Minibinder edits against a bacterial acyl-ACP thioesterase hotdog domain protein

The target is a bacterial acyl-ACP thioesterase N-terminal hotdog domain-containing protein.

Target sequence, possibly a single domain: MGCTEATKAVGATWVVRTHRIKYLRPAFAGEKIVVLTWVSNLRRVLSLRKYKVVRMEDKAVLAEGETDWVFVNTATGKLRSIPKDILSVFEVLPKENEAEVMKHAQD

Starting binder: MEEDVFRLTARIEVVQDGGNLILVVRIDVEGPDDNPEVVIDPAIQMVMEALAMPPPPLPPRQRKKRRGKRRTRYLLTVTARMRRARSR

Computed backbone of the complex, before any changes:
């Protein structure tokens, strides 16, 4: 079962709370880029997702970003706890493994 | 009315390597090359919208034969439109 279907079944949805991007280098049309993304933290009502934007030609990191998603009751708009069967579909990347994400920017 | 148009074509790969789950989104960008920030924001937005879709199921695999990592690929095409002028 996908996360969206399970979320809908409990009358809930994910809403973006914050989104931050740090721009490090420019990128242009015609370039090939990769966005690497993973869940960095998972709490009672919130999921933190991180992003790293990489240019394929030289492996330069072009940008880094983070998005906080919060779990809300669709009818009331209020925060609610994430049920355990929904939590179980997330795999949090340990911080010590974040340095290894760049290996997936290879061909 | 004329707008700058960028076309982003994404291939999404779900990489599961031991306990590490990483989405790898490879993006080809077509469009004018005089607006560098436009490329990054639409690329991030494509990924945020992909979070609204369930990840694809991993390909079936024999459980007794853990192969390490598996990759599942999807094609997603998004056309980004950017308005330049303040009309009115």
């Amino acid at each position: 079962m996908g996360c969206t279907e399970a979320t809908k079944a409990v009358g809930a949805t994910w809403v973006v709370r914050t989104h931050r991007i740090k721009y490090l280098r420019p990128a242009f049309a015609g370039e090939k880029i990769v966005v690497l993304t993973w869940v960095s933290n998972l709490r009672r009502v919130l999921s933190l997702r991180k992003y790293k934007v990489v240019r394929m030609e030289d492996k330069a990191v072009l940008a880094e970003g983070e998005t906080d998603w919060v779990f809300v009751n669709t009818a009331t708009g209020k925060l609610r706890s994430i049920p355990k069967d929904i939590l179980s579909v997330f795999e949090v990347l340990p911080k010590e493994n974040e340095a290894e994400v760049m290996k997936h920017a290879q061909d | 009315m004329e707008e700058d148009v960028f076309r982003l074509t994404a291939r999404i790969e779900v990489v599961q390597d031991g306990g590490n789950l990483i989405l790898v989104v490879r993006i080809d960008v077509e469009g004018p090359d005089d607006n560098p920030e436009v490329v990054i924001d639409p690329a991030i937005q494509m990924v945020m919208e992909a979070l609204a879709m369930p990840p694809p199921p991993l390909p079936p695999r024999q459980r007794k034969k853990r192969r390490g990592k598996r990759r599942t690929r999807y094609l997603l095409t998004v056309t980004a439109r950017m308005r330049r002028a303040r009309s009115r």

All structures here are predicted, and the effect of each edit is inferred from those predictions rather than measured.

Step 1 applies V25->G and L51->E to the starting binder, the first baseline, and is computed to be strongly unfavorable. Binder V25 pairs its backbone with target V35, and L51 in the binder's helix rests against target R49. The variant cannot be placed reliably. Glycine may loosen the pairing strand, but the two edits are not separated.

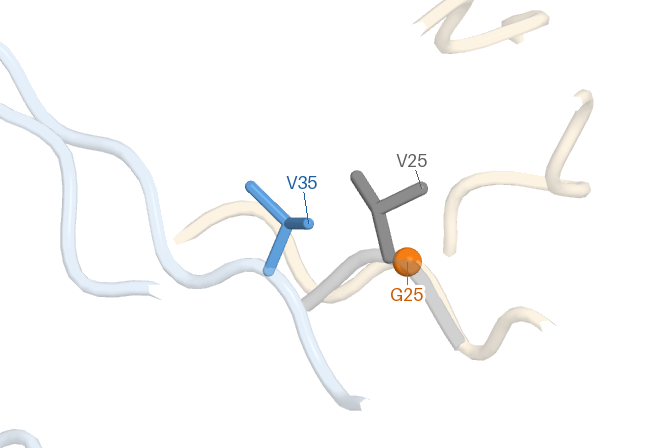
V25->G beside target V35, with the old side chain in gray, the new in orange and the target in blue. Here and below, any dashes link polar atoms that lie close in one sampled model; the text goes by what most predictions agree on, which may be fewer bonds.

Step 2, P36->A, I40->M and L51->P, is far less likely to bind, by the model. Methionine keeps isoleucine's contact with target A27 and adds I33, but loses Y23, L62 and A63. Alanine trades packing on target F28 for a backbone hydrogen bond to A29. Proline, which tends to break helices, leaves target R49.

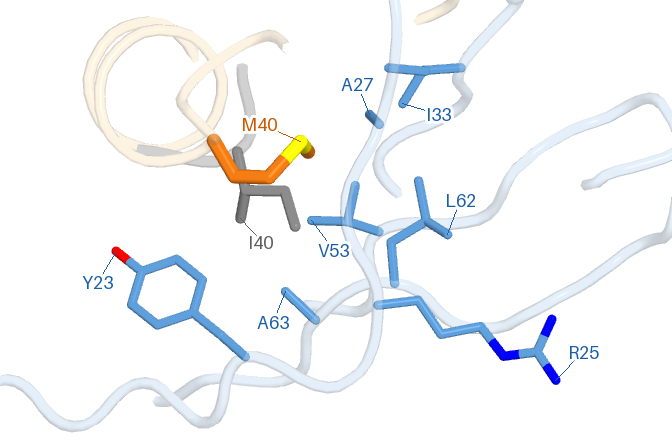
I40->M among target Y23, A27, I33, L62 and A63.

In step 3, L21->R, D41->N and I44->V are computed to be very unfavorable. Arginine still lies against target E91, while asparagine's hydrogen bond goes to the backbone of target A27 instead of Y23. Valine retains target V53 but loses I21 and Y51, so it may underfill this hydrophobic patch.

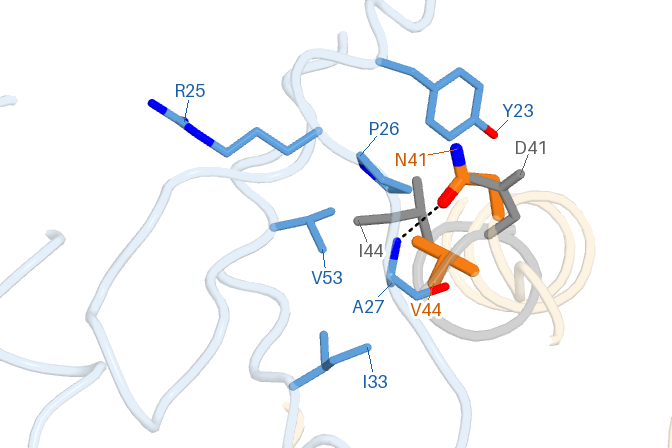
D41->N and I44->V near target Y23, A27 and V53.

Step 4 pairs G31->L with I40->L, and the model finds binding much less likely. The binder's loop glycine only grazes target A29, whereas its I40 is well packed. No dependable complex emerges, leaving open whether loop flexibility or side-chain shape matters more.

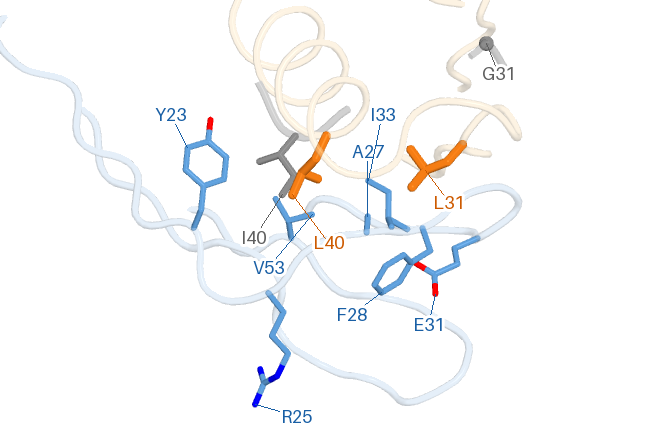
I40->L and G31->L with target Y23, A27, F28 and I33.

Step 5 combines I27->S, I40->K and M48->I and is computed to be highly unfavorable. In the baseline, binder I27 covers target I33 and binder M48 meets target H19. The variant's position is uncertain, plausibly because polar side chains replace isoleucines on hydrophobic surface.

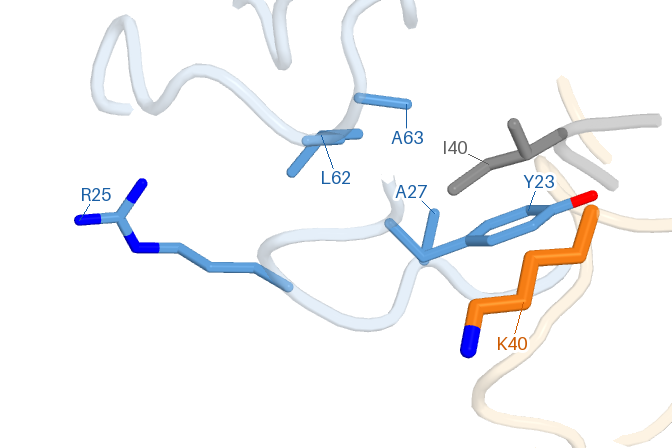
I40->K, overlaid on the earlier pose, by target Y23, A27, L62 and A63.

With L23->F and E30->K, step 6 is less likely to bind, by the model. Phenylalanine preserves the backbone pairing and packing with target T37, and lysine loses only a marginal contact with target A29. The binder shifts, however, breaking the salt bridge from its D17 to target K103 and lifting its P36 off target F28.

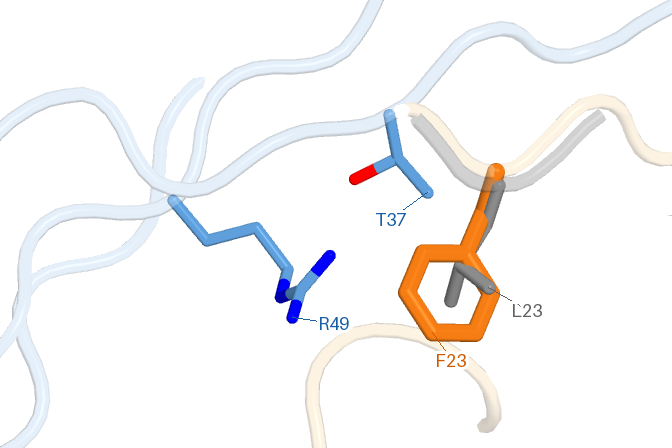
L23->F next to target T37 and R49.

Step 7, V29->Y and P54->I, is computed to be unfavorable. Tyrosine stays against target A29 but lacks valine's backbone bond to target G30, perhaps because the ring crowds the strand's end. Binder position 54, previously unengaged, gains a backbone hydrogen bond to target R49, yet the binder moves and loses its bridge to target K103.

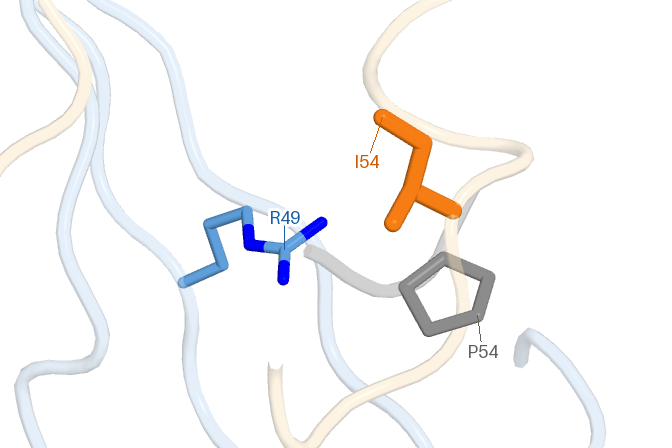
P54->I beside target R49, with the old binder overlaid on the new pose.

L23->K and P36->V make step 8 far less likely to bind, by the model. Lysine keeps leucine's contacts with target T37 but brings a positive charge near target R49, probably a source of repulsion. Valine exchanges proline's packing on target F28 for a backbone bond to A29.

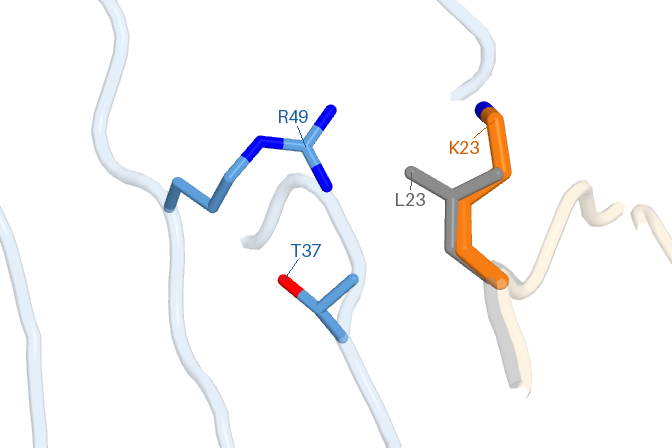
L23->K with target T37 and R49.

Step 9 introduces G19->Y, P36->I and I44->W, a set computed to be strongly unfavorable. In the baseline, the glycine skims target E91, the proline meets target F28, and the isoleucine sits among target I21, Y51 and V53. Tryptophan may be too large there, though the model offers no trustworthy arrangement to confirm it.

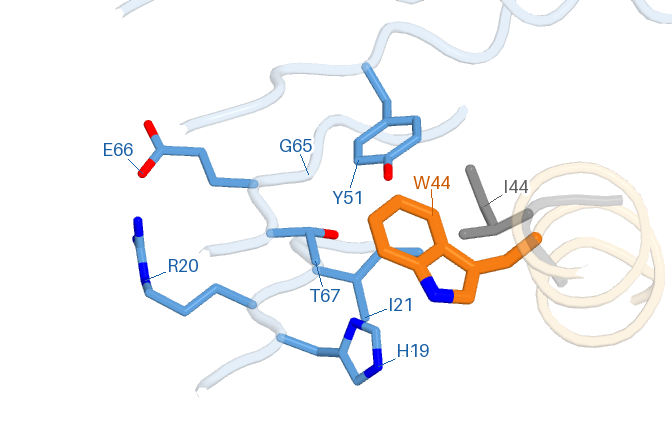
I44->W near target H19, I21, Y51 and T67.

Step 10, E37->K and A52->G, is more likely to bind, by the model. Both edits lie in loops. Lysine brushes target A27 and F28 where glutamate had no stable partner, and glycine, like alanine, hardly reaches target T4. These faint contacts do not explain the gain. Both edits enter the baseline.

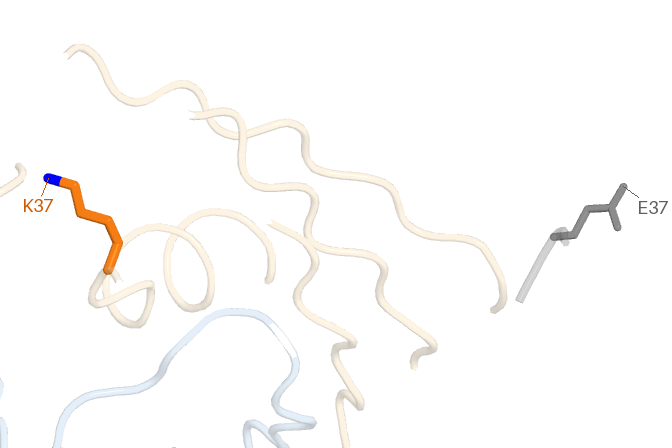
E37->K, with no target residue close enough to draw.

In step 11, V29->N and P32->I are computed to be very unfavorable. Binder V29 leans on target A29 and pairs with G30, while binder P32 is at the fringe of the interface. The variant finds no reliable placement, and asparagine's polarity and weaker strand preference may contribute.

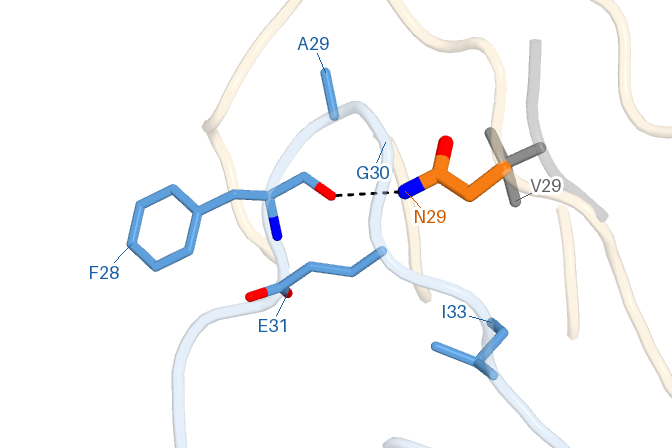
V29->N beside target A29, G30, E31 and I33.

Step 12 makes D41->E and P54->V, and the model rates binding much less likely. The longer glutamate still touches target Y23 but loses the hydrogen bond. In the current baseline, binder P54 lies against target W14 and W69, with a backbone hydrogen bond to the latter. Valine only grazes target W69, giving up the ring-on-ring packing that proline offers.

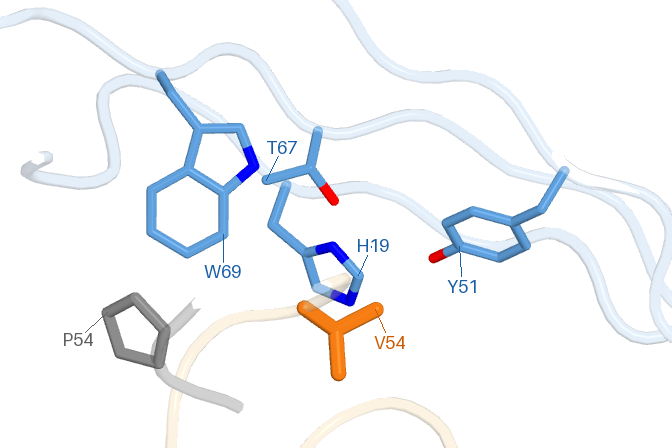
P54->V near target H19, Y51, T67 and W69.

Step 13, I22->Y, V24->E and D28->Q, is computed to be unfavorable. All lie on the binder's pairing strand. Tyrosine swaps packing on target L93 and H104 for contact with V101 and a hydrogen bond to H104. Glutamate keeps target L36 but leaves H104. Neutral glutamine touches target K32 without aspartate's salt bridge, and the bridge to target K103 also disappears, so lost charge pairing may be involved.

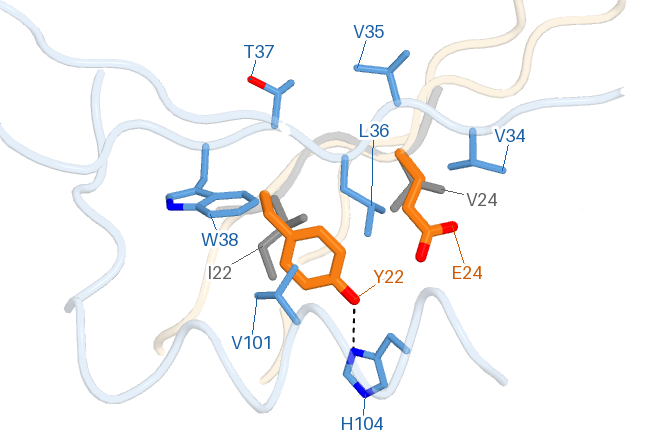
I22->Y and V24->E among target L36, W38, V101 and H104.

With I22->Y, L23->S and I40->Y, step 14 is far less likely to bind, by the model. Binder Y22 loses target L93, and serine holds target T37 by backbone alone. Binder Y40 keeps isoleucine's partners, adds target R25 and P26, and hydrogen bonds to the target backbone, but binder D41 stops packing on target Y23. The added contacts apparently fail to offset the losses.

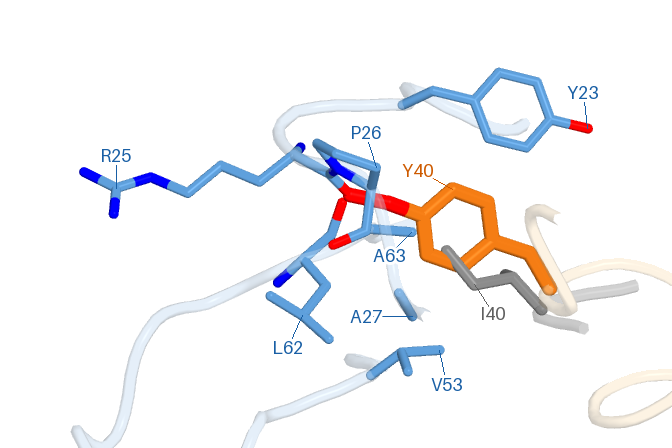
I40->Y among target Y23, R25, P26, A27 and L62.

Step 15 brings F6->E, I22->R and R26->Q, computed to be highly unfavorable. In the baseline, the phenylalanine covers target A29, the isoleucine meets target L93 and H104, and the arginine bonds to that histidine's backbone. No convincing complex remains, possibly because charges replace hydrophobic packing residues.

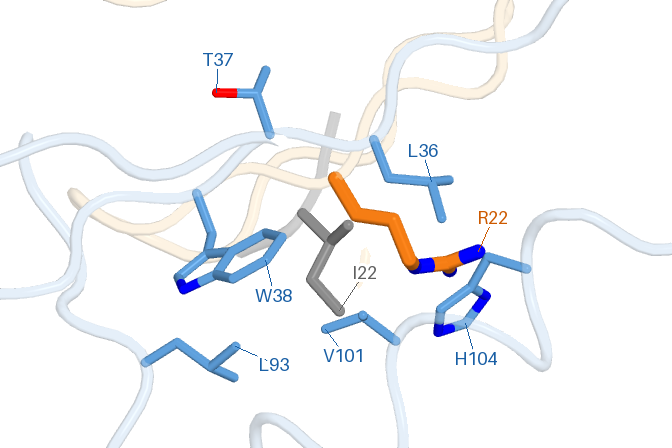
I22->R, overlaid on the earlier pose, by target L36, W38, L93 and H104.

M48->F and P59->L leave step 16 about as likely to bind, by the model. Phenylalanine keeps methionine's contacts with target Y51 and W69 while dropping R49, suggesting that this aromatic patch accepts either side chain. Leucine loses only a glancing contact with target Y23. The baseline stays as it is.

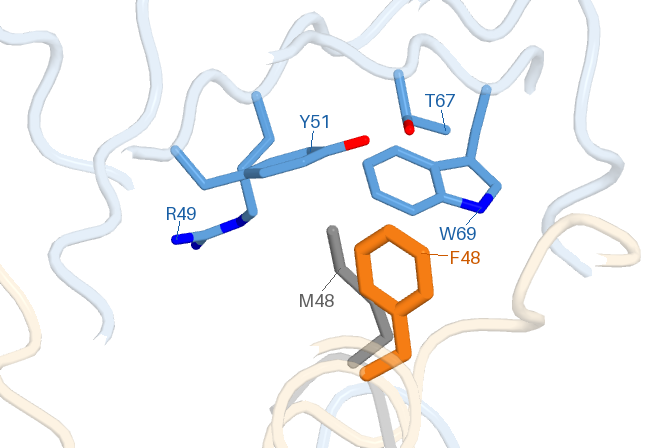
M48->F with target R49, Y51, T67 and W69.

Step 17, L51->M, P54->V and P56->R, is computed to be unfavorable. Methionine rests on target R49 as leucine does. Valine gives up target W14 and most contact with W69, and arginine leaves target H19, barely reaching V16. Lost proline packing seems the likelier cause.

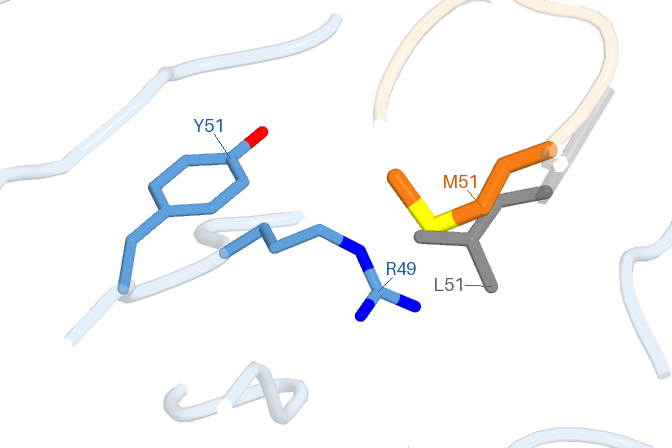
L51->M beside target R49 and Y51.

Step 18, L21->Q, L23->F and A43->I, is computed to be favorable. Glutamine keeps leucine's packing on target E91 and adds a backbone hydrogen bond to it, while phenylalanine preserves the contacts with target T37. Isoleucine packs against target I33, which alanine scarcely reaches, perhaps filling a hydrophobic gap. Binder I40 meanwhile leaves target Y23, L62 and A63. No single edit can be credited, and L23->F also appears in the unfavorable step 6. All three join the baseline.

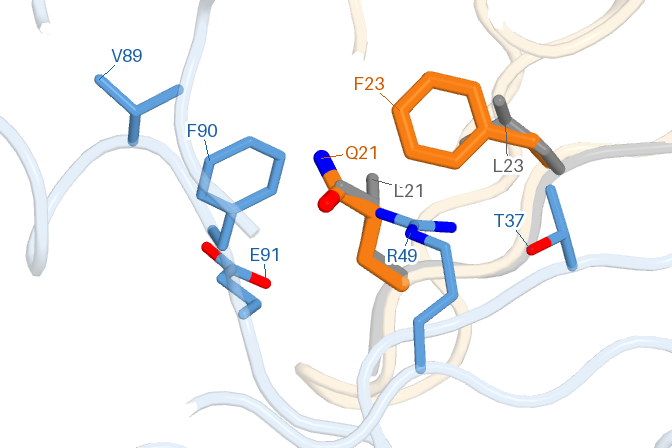
L21->Q and L23->F near target T37, R49, F90 and E91.

The step 18 design is the best overall, and by the model it is far more likely to bind than the start. It carries L21->Q, L23->F, E37->K, A43->I and A52->G, and its interface is predicted with confidence.

Final binder: MEEDVFRLTARIEVVQDGGNQIFVVRIDVEGPDDNPKVVIDPIIQMVMEALGMPPPPLPPRQRKKRRGKRRTRYLLTVTARMRRARSR

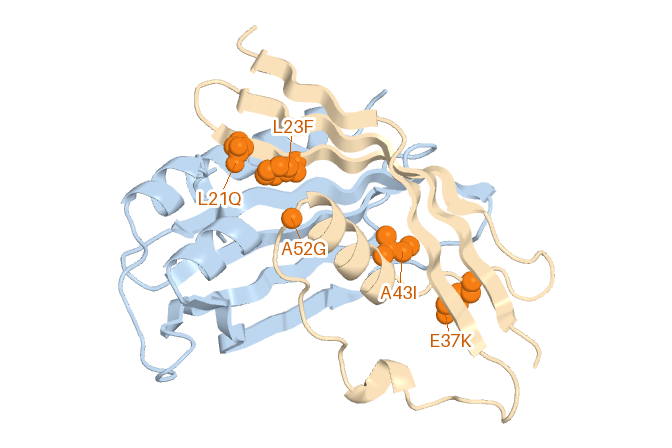
The final complex, with the target pale blue, the binder pale orange and the side chains changed from the start as orange spheres.

The predictions favor a binder whose strand pairs backbone to backbone with the target, through binder positions 21, 23, 25, 27 and 29. Glutamine suits 21, hydrophobic side chains suit 22 to 25, 27 and 29, and aspartates at 17 and 28 meet target K103 and K32. On the binder's helix they favor isoleucine at 40, 43 and 44 against target I33, Y51 and V53, aspartate at 41 for target Y23, and methionine or phenylalanine at 48. In the binder's loops they favor prolines at 36, 54 and 56 against target rings, along with K37 and G52.

Because the edits come in groups, the warnings are inferences. The predictions disfavor glycine or polar replacements at the strand's hydrophobic positions, positive charge at binder 23 near target R49, and resizing binder I44. Every design that replaces binder I40 or P36 fares far worse, even one in which the new side chain adds contacts.